# Side-chain changes in an antibody Fv directed at a y4mF-family transcriptional regulator

Target sequence: MLASVKNDKVKIGDNLRIVREEKSLTQEKLAEKMDVDRQTVYRMEKGNYSMETFLVATLVLKVNLQDLLPKRYVHIEAEKSESQVDNICNEIRQMPEQDQAFVVGAMQNAKEYLEFTKKQKH

Starting Fv: VH: QVQLVQSGGEVKKPGASVKVSCKASGYTFTDHSISWVRQAPGQGLEWMGWINPEDGNTNYEQKFQGRVTMTTDTSTGTAYMELRSLTSDDTAVYYCARKISLKGLRSRRIDGEVWGQGTTVTVSS VL: DIQLTQSPDSLAVSLGERATINCKSSQSLLYENLGISMLAWYQQKPGQPPKLLIYWASNRASGVPDRFSGSGSGTDFTLTISSLQAEDVAVYYCQQHYGLGYTFGGGTKVDIK

The two are predicted to dock like this:
Amino acid sequence: MLASVKNDKVKIGDNLRIVREEKSLTQEKLAEKMDVDRQTVYRMEKGNYSMETFLVATLVLKVNLQDLLPKRYVHIEAEKSESQVDNICNEIRQMPEQDQAFVVGAMQNAKEYLEFTKKQKH
Amino acid sequence: QVQLVQSGGEVKKPGASVKVSCKASGYTFTDHSISWVRQAPGQGLEWMGWINPEDGNTNYEQKFQGRVTMTTDTSTGTAYMELRSLTSDDTAVYYCARKISLKGLRSRRIDGEVWGQGTTVTVSS
Amino acid sequence: DIQLTQSPDSLAVSLGERATINCKSSQSLLYENLGISMLAWYQQKPGQPPKLLIYWASNRASGVPDRFSGSGSGTDFTLTISSLQAEDVAVYYCQQHYGLGYTFGGGTKVDIK
Repeated sequence: MLASVKNDKVKIGDNLRIVREEKSLTQEKLAEKMDVDRQTVYRMEKGNYSMETFLVATLVLKVNLQDLLPKRYVHIEAEKSESQVDNICNEIRQMPEQDQAFVVGAMQNAKEYLEFTKKQKH
Repeated sequence: QVQLVQSGGEVKKPGASVKVSCKASGYTFTDHSISWVRQAPGQGLEWMGWINPEDGNTNYEQKFQGRVTMTTDTSTGTAYMELRSLTSDDTAVYYCARKISLKGLRSRRIDGEVWGQGTTVTVSS
Repeated sequence: DIQLTQSPDSLAVSLGERATINCKSSQSLLYENLGISMLAWYQQKPGQPPKLLIYWASNRASGVPDRFSGSGSGTDFTLTISSLQAEDVAVYYCQQHYGLGYTFGGGTKVDIK
């Protein structure tokens, strides 16, 4: 159990490195923002960090904790993030802009119709 | 909607400098870095560097180190790329591009990448 | 410096047939603990800026048709167009983004046979 958790810290370190690089930050710049030395950032990205260092990094990088953690630590309730509505929204976001506008317009028309039928029932 | 609109084409003599602008709109300018990429006629894509508008930090490709300066004006949402000591080898289309940003590392989602229309710089005597 | 070598330089494929483009990196682009390779594929049509097709070796960007797929890991990568369409005639580039610097491959021109 402890050995696998140490390996997870290494994975979290790699996730932190990816986030830092995607935000166009050198280790020196991140260290400056965290008010630590560059060696602290280097060790963190190798999986050697305190909870305090980790938390400061997440605040500075503005990254969600669950995005950094291996899947086995993330107990996502399937109902919300896996809903039909969420899936449809994600599909729409991946469409070309022209197609998004068409689909959103169709959804607005359907919503207006449903609101109309509610008023008629009463 | 995200847009990058670049300044118009320019004709320069060898030894001169050029400064290309890239006006960003439709997003929070400081949330994404701007990358500059050029393409000589009939040639491939060549990465020049990027700038992080949040802190002004830059990373230049070694070939351009010492000749290029990338800056931003956060009040107008505009990125600039200045290339000095021009030669005919610098004749190219210069693109700015909004660097992709992670929306969800686990879900492997990104904010879409957006490119400017390109700016043609011609260096001739 | 990470170098990317694309092959072939050009490719002619019949409509509806499969096109395969290779990209080889001089260094591993793999974050081993995550299984993520930092390689992207771009499409560029004449007179247009490049368009992102694939990121992290195998993830299709928004709006990219299912016929485009990326595979490979570490140093060897492949872009596959499963059924070539007329609108797929373009130059294709791989690009590494391992660390803070970027490199493009030399490009592969895809035409209809």

The target was a y4mF-family transcriptional regulator from Eubacteriales, or possibly one domain of it. The site centred on a largely charged helical stretch from K11 to K23 and the loop that follows, S24 to T26, extending to K29, K62 and the region around D67. Heavy CDR-H1 and CDR-H2 met the loop, light CDR-L1 lay along the helix, and heavy CDR-H3 reached across to D67.

Binder residues are marked heavy or light, and unmarked residues belong to the target. Numbering is sequential along each chain and follows no antibody scheme. All structures and shifts in binding were computed, and none was checked by experiment. Each step was compared with the incumbent, the best design up to that point.

## Light S62→N

The light S62→N variant looked, in prediction, like neither a better nor a worse binder than the incumbent. This CDR-L2 serine had only grazed Q94 and M95, and asparagine grazed Q94 alone. Exchanging small polar groups at the rim probably put little at stake, and serine stayed.

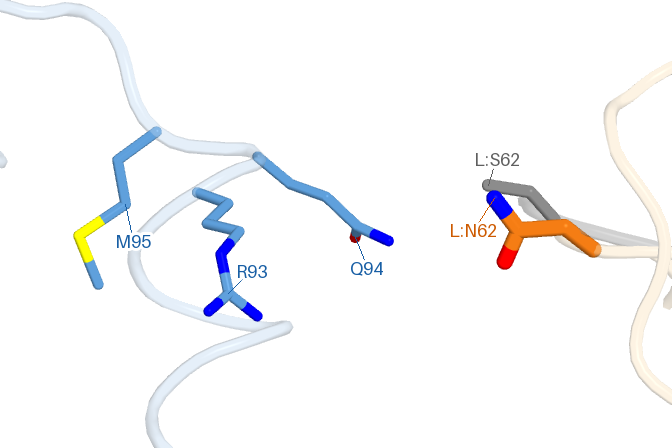
Light S62→N with target R93, Q94 and M95, showing the old side chain in gray, the new in orange and target residues in blue. Each close-up shows one of several predicted models, with close polar atoms joined by dashes; the text counts only contacts that most of the models share.

## Light Y31→F

The computed binding call for light Y31→F was essentially no change. The CDR-L1 tyrosine had rested against D14, R17 and I18 and hydrogen-bonded to E21. Phenylalanine, lacking the hydroxyl, kept only the packing with R17 and I18, which suggested that the ring mattered more than the bond. Tyrosine was retained.

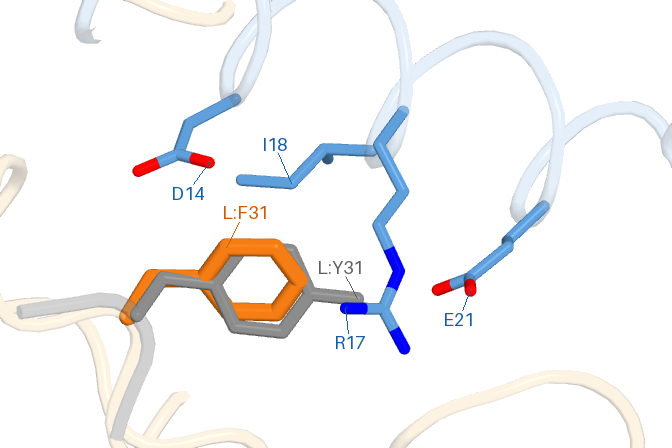
Light Y31→F beside target D14, R17, I18 and E21.

## Heavy L105→P

The heavy L105→P form was predicted to grip the target less tightly. Leucine in CDR-H3 had spanned N15 and D67, whereas proline reached only N15. Elsewhere, light H97 gained a hydrogen bond to E22 and heavy N52 lost its packing against S24. Proline's shorter reach and constrained backbone may both have contributed, and the change was dropped.

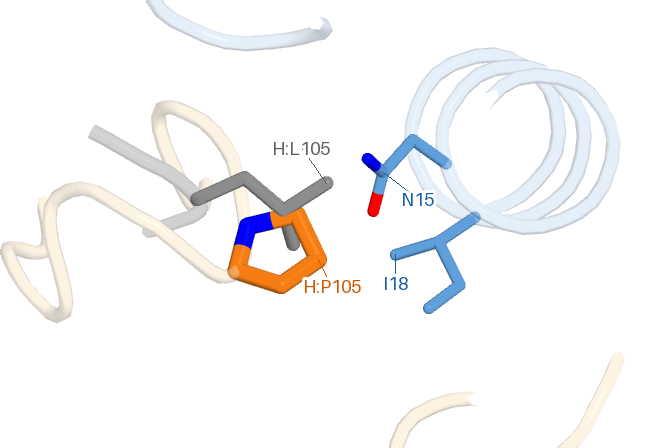
Heavy L105→P with target N15 and I18, the old binder superimposed on the new pose.

## Light G99→E

Had light G99→E been adopted, the target would have been held far more weakly, according to the prediction. The backbone of this CDR-L3 glycine had hydrogen-bonded to E21. The variant could not be placed reliably on the target, so the cause was uncertain, but glutamate would plausibly bring both bulk and like charge up against E21.

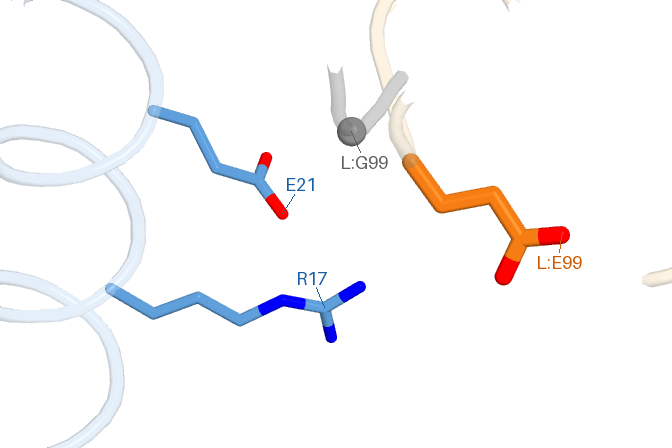
Light G99→E with target R17 and E21.

## Heavy D55→F

The short verdict on heavy D55→F was better predicted binding. The CDR-H2 aspartate had merely brushed L25, K29 and K33, while phenylalanine packed against them. Leucine and the hydrocarbon stems of lysines can form a nonpolar patch, which probably suited a ring despite the positive charges nearby.

Heavy N52 and heavy N57 also gained hydrogen bonds to the S24 backbone, and the heavy L105 backbone bonded to D67, although some packing against D14, E22 and S24 was lost. The variant became the incumbent.

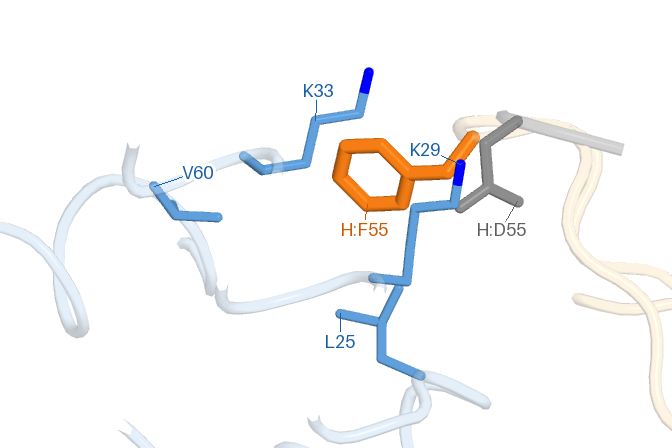
Heavy D55→F among target L25, K29, K33 and V60.

## Heavy N52→V and heavy I110→A

With heavy N52→V and heavy I110→A, the modelled hold on the target was about unchanged. Valine replaced asparagine's hydrogen bonds to the K23 and S24 backbone with packing against S24, while heavy position 110 had no lasting contact in either form. Heavy L102 engaged E22, and heavy F55 lost its packing against K29. Gains and losses may have cancelled, and neither change was kept.

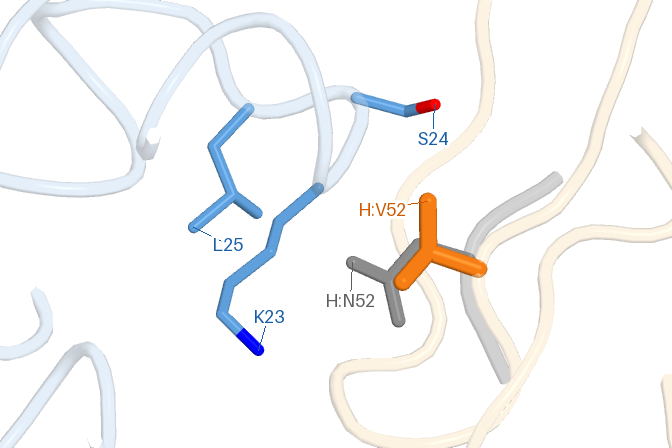
Heavy N52→V beside target K23, S24 and L25.

## Heavy F55→Q and heavy K99→N

The variant with heavy F55→Q and heavy K99→N looked like a far worse binder than the incumbent in the calculation. It removed both the ring lying against L25, K29 and K33 and the lysine bonded to S24. No trustworthy bound arrangement emerged, and the loss could not be assigned to either change alone. Both were discarded.

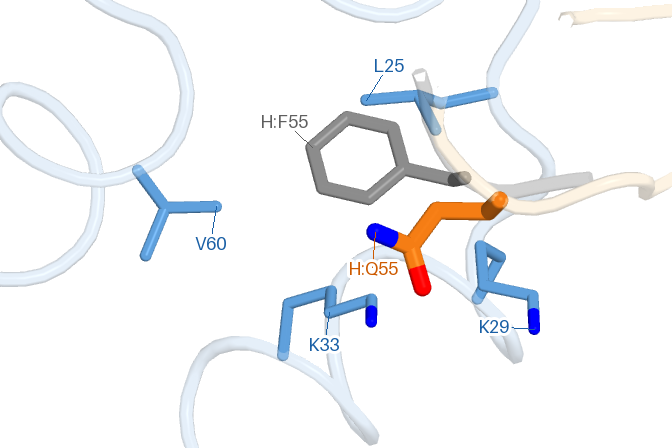
Heavy F55→Q overlaid on the earlier design's pose, with target L25, K29, K33 and V60.

## Light L34→K

The predicted binding call for light L34→K was a loss. Leucine had nestled against N15 and I18, but lysine scarcely reached I18. Hydrogen bonds to S24 and D67 disappeared elsewhere, although heavy L102 engaged E22. A charged side chain was probably a poor cover for the nonpolar I18, and leucine stayed.

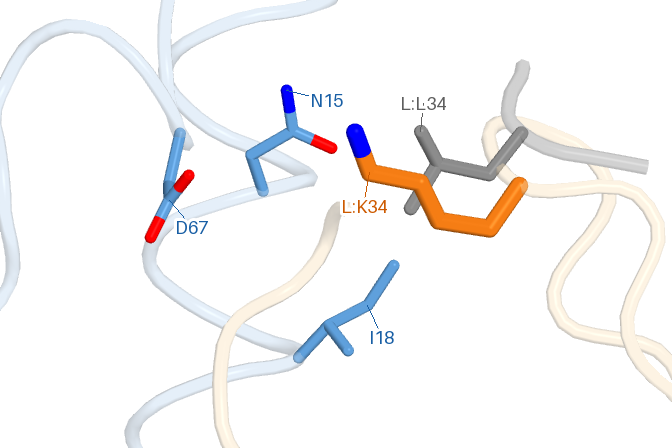
Light L34→K with target N15, I18 and D67.

## Heavy N57→S

The heavy N57→S form was computed to grip the target more tightly. Serine preserved asparagine's hydrogen bond to the S24 backbone and its contact with K29, and added packing against L25. The smaller side chain may have let CDR-H2 settle closer, even though heavy N52 lost its bond to S24 and heavy L105 its bond to D67. The change was carried forward.

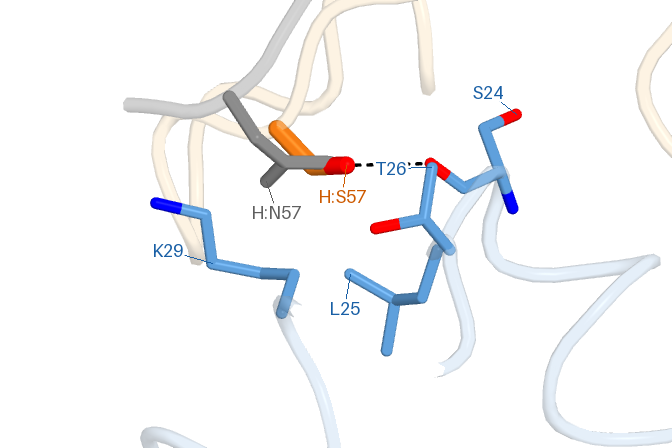
Heavy N57→S beside target S24, L25, T26 and K29.

## Heavy D111→E

Were heavy D111→E adopted, the target was expected to be held about equally tightly. Neither acid made a persistent contact from this CDR-H3 position. A salt bridge appeared between heavy K99 and E22 without evident benefit, and the incumbent stood.

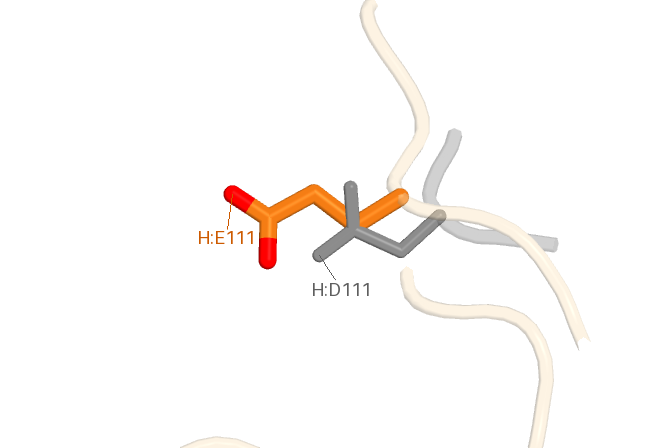
Heavy D111→E, with no target residue near enough to draw.

## Heavy N52→S

In short, heavy N52→S was predicted to worsen binding. Asparagine had hydrogen-bonded to the K23 backbone, whereas serine only skimmed K23 and S24, and heavy F55 shifted its packing from K33 to K23. Valine had also forfeited that bond without a net penalty, albeit in a paired change on an earlier incumbent, so serine may simply have filled too little space. Asparagine was retained.

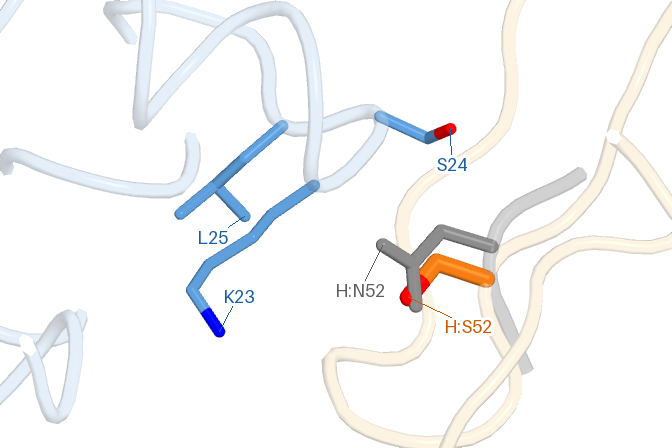
Heavy N52→S with target K23, S24 and L25.

## Heavy L105→V

With heavy L105→V, the predicted hold on the target loosened sharply. Valine still met N15 and D67 but missed V19, which leucine reached in this incumbent. New contacts from heavy L102 and heavy R106 did not compensate. Together with the proline result, this suggested a need for leucine's length and shape, though the contacts did not fully explain so large a loss. Leucine stayed.

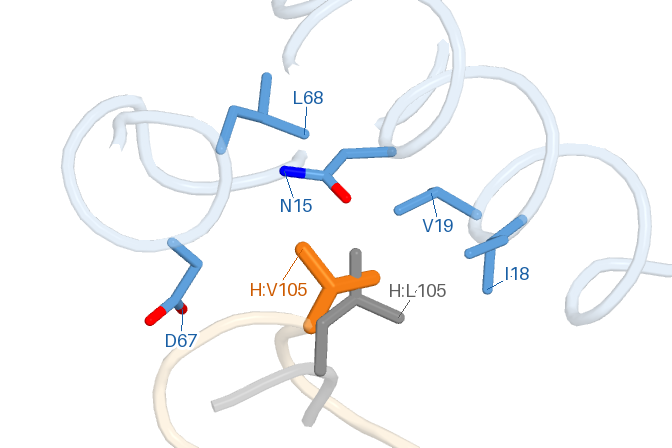
Heavy L105→V among target N15, I18, V19, D67 and L68.

## Heavy S33→T and heavy I110→F

The variant with heavy S33→T and heavy I110→F looked like a better binder than the incumbent when modelled. Threonine in CDR-H1 kept serine's hydrogen bond to S24 and also packed against it, presumably through its extra methyl group. Phenylalanine lightly touched P96, where isoleucine had made no stable contact. E22 gained hydrogen bonds from the heavy L102 backbone and from light Y31, which also packed against it. Both changes were carried forward, their separate contributions unresolved.

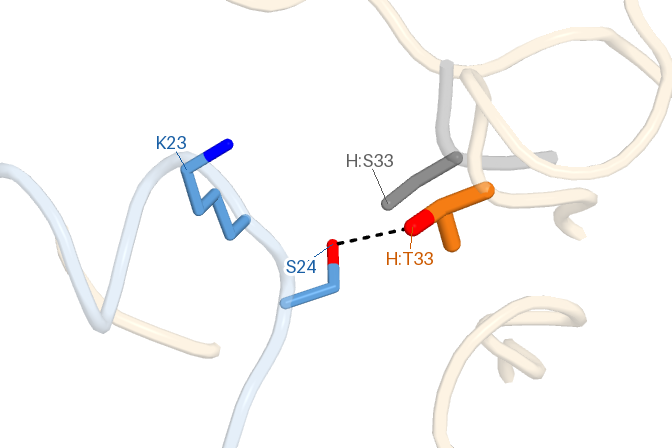
Heavy S33→T beside target K23 and S24.

## Heavy R109→D and light M38→K

The computed binding call for heavy R109→D with light M38→K was a loss. Aspartate gave up arginine's glancing contacts with Q94, M95 and E97. Lysine formed a salt bridge with E22, which methionine had hardly touched, but heavy L102 lost both its packing and its backbone bond there. The bridge may have displaced more useful contacts, or the new acid may have been unfavourable near E97. Neither change was kept.

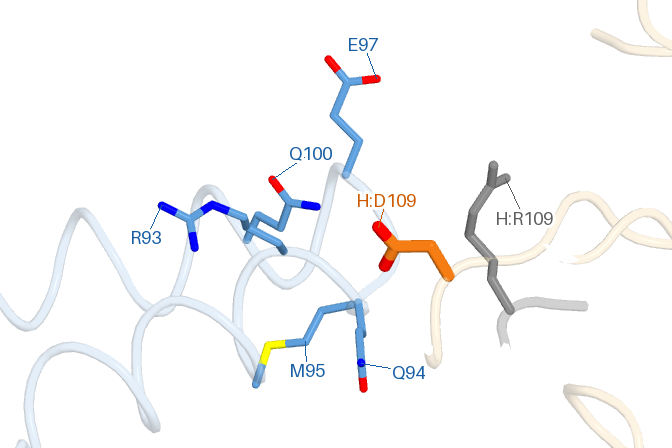
Heavy R109→D with target R93, Q94, M95, E97 and Q100.

## Heavy D111→E on the updated incumbent

This heavy D111→E form was predicted to grip the target about as tightly as the incumbent. Aspartate now lay near the like-charged E97, and glutamate had no lasting target contact. Any relief of repulsion may have been offset as heavy L105 lost its packing against D67 and light Y31 its bond to E22. Aspartate stayed.

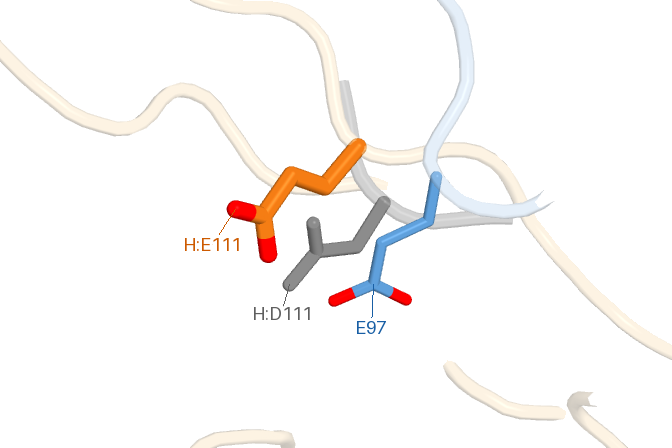
Heavy D111→E with target E97.

## Heavy L102→N

Had heavy L102→N been adopted, the modelled hold on the target would have been weaker. Leucine had lain against E22 while bonding to it through the backbone. Asparagine made only faint contact, and the heavy R106 backbone lost its bond to D67. The nonpolar side chain probably helped to seat CDR-H3 where its backbone could form these bonds.

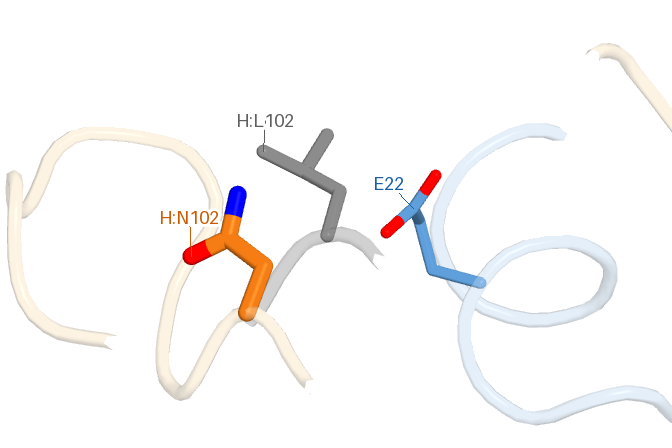
Heavy L102→N beside target E22.

## Heavy S107→T and heavy D111→E

The short verdict on heavy S107→T with heavy D111→E was no appreciable change in predicted binding. Serine's marginal contact with Q94 and aspartate's proximity to E97 both vanished, and neither replacement engaged the target consistently. Light Y31 exchanged its E22 contacts for packing against R17. The incumbent was retained.

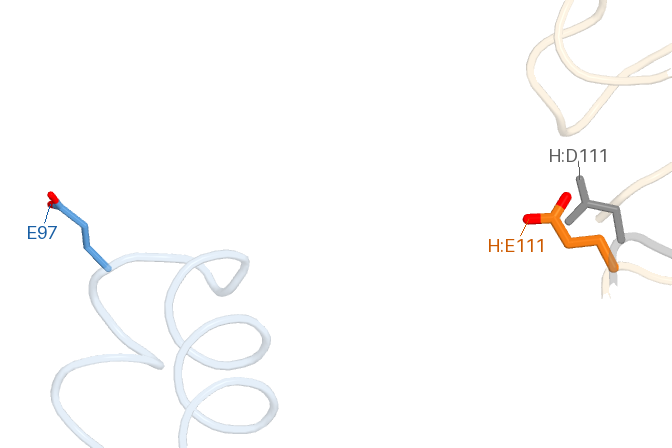
Heavy D111→E in the paired variant, with target E97.

## The resulting design

The best design combined heavy S33→T, heavy D55→F, heavy N57→S and heavy I110→F with the original light chain. It was predicted to bind far better than the starting Fv, and its interface was modelled with confidence.

Final Fv: VH: QVQLVQSGGEVKKPGASVKVSCKASGYTFTDHTISWVRQAPGQGLEWMGWINPEFGSTNYEQKFQGRVTMTTDTSTGTAYMELRSLTSDDTAVYYCARKISLKGLRSRRFDGEVWGQGTTVTVSS VL: DIQLTQSPDSLAVSLGERATINCKSSQSLLYENLGISMLAWYQQKPGQPPKLLIYWASNRASGVPDRFSGSGSGTDFTLTISSLQAEDVAVYYCQQHYGLGYTFGGGTKVDIK

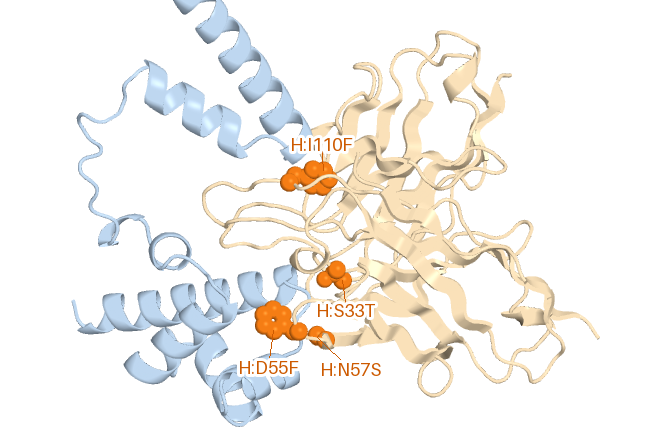
The whole final complex, with the target in pale blue, the binder in pale orange and side chains that differ from the start as orange spheres.

## What the predictions favoured

Around the S24 loop, the predictions favoured close packing alongside hydrogen bonds: an aromatic ring at heavy 55 against L25 and K33, a small hydroxyl side chain at heavy 57, and something larger than serine at heavy 52. Heavy T33 fitted against S24, although it was tested only together with heavy F110. Along the helix, they favoured nonpolar cover, with leucine at heavy 105 for N15, V19 and nearby D67, at heavy 102 for E22, and at light 34 for I18. Either tyrosine or phenylalanine served at light 31. Heavy W50, heavy E54, heavy R106, light N33 and light L100 also formed the interface but were never varied.

The predictions argued against shortening heavy L105, making heavy L102 or light L34 polar, replacing light G99 with an acid beside E21, or removing heavy F55 and heavy K99 together. Conservative changes at light 62, heavy 107 and heavy 111 made little difference. Although the site was rich in charge, neither variant that gained a salt bridge to E22 improved predicted binding, whereas every predicted gain came with new packing.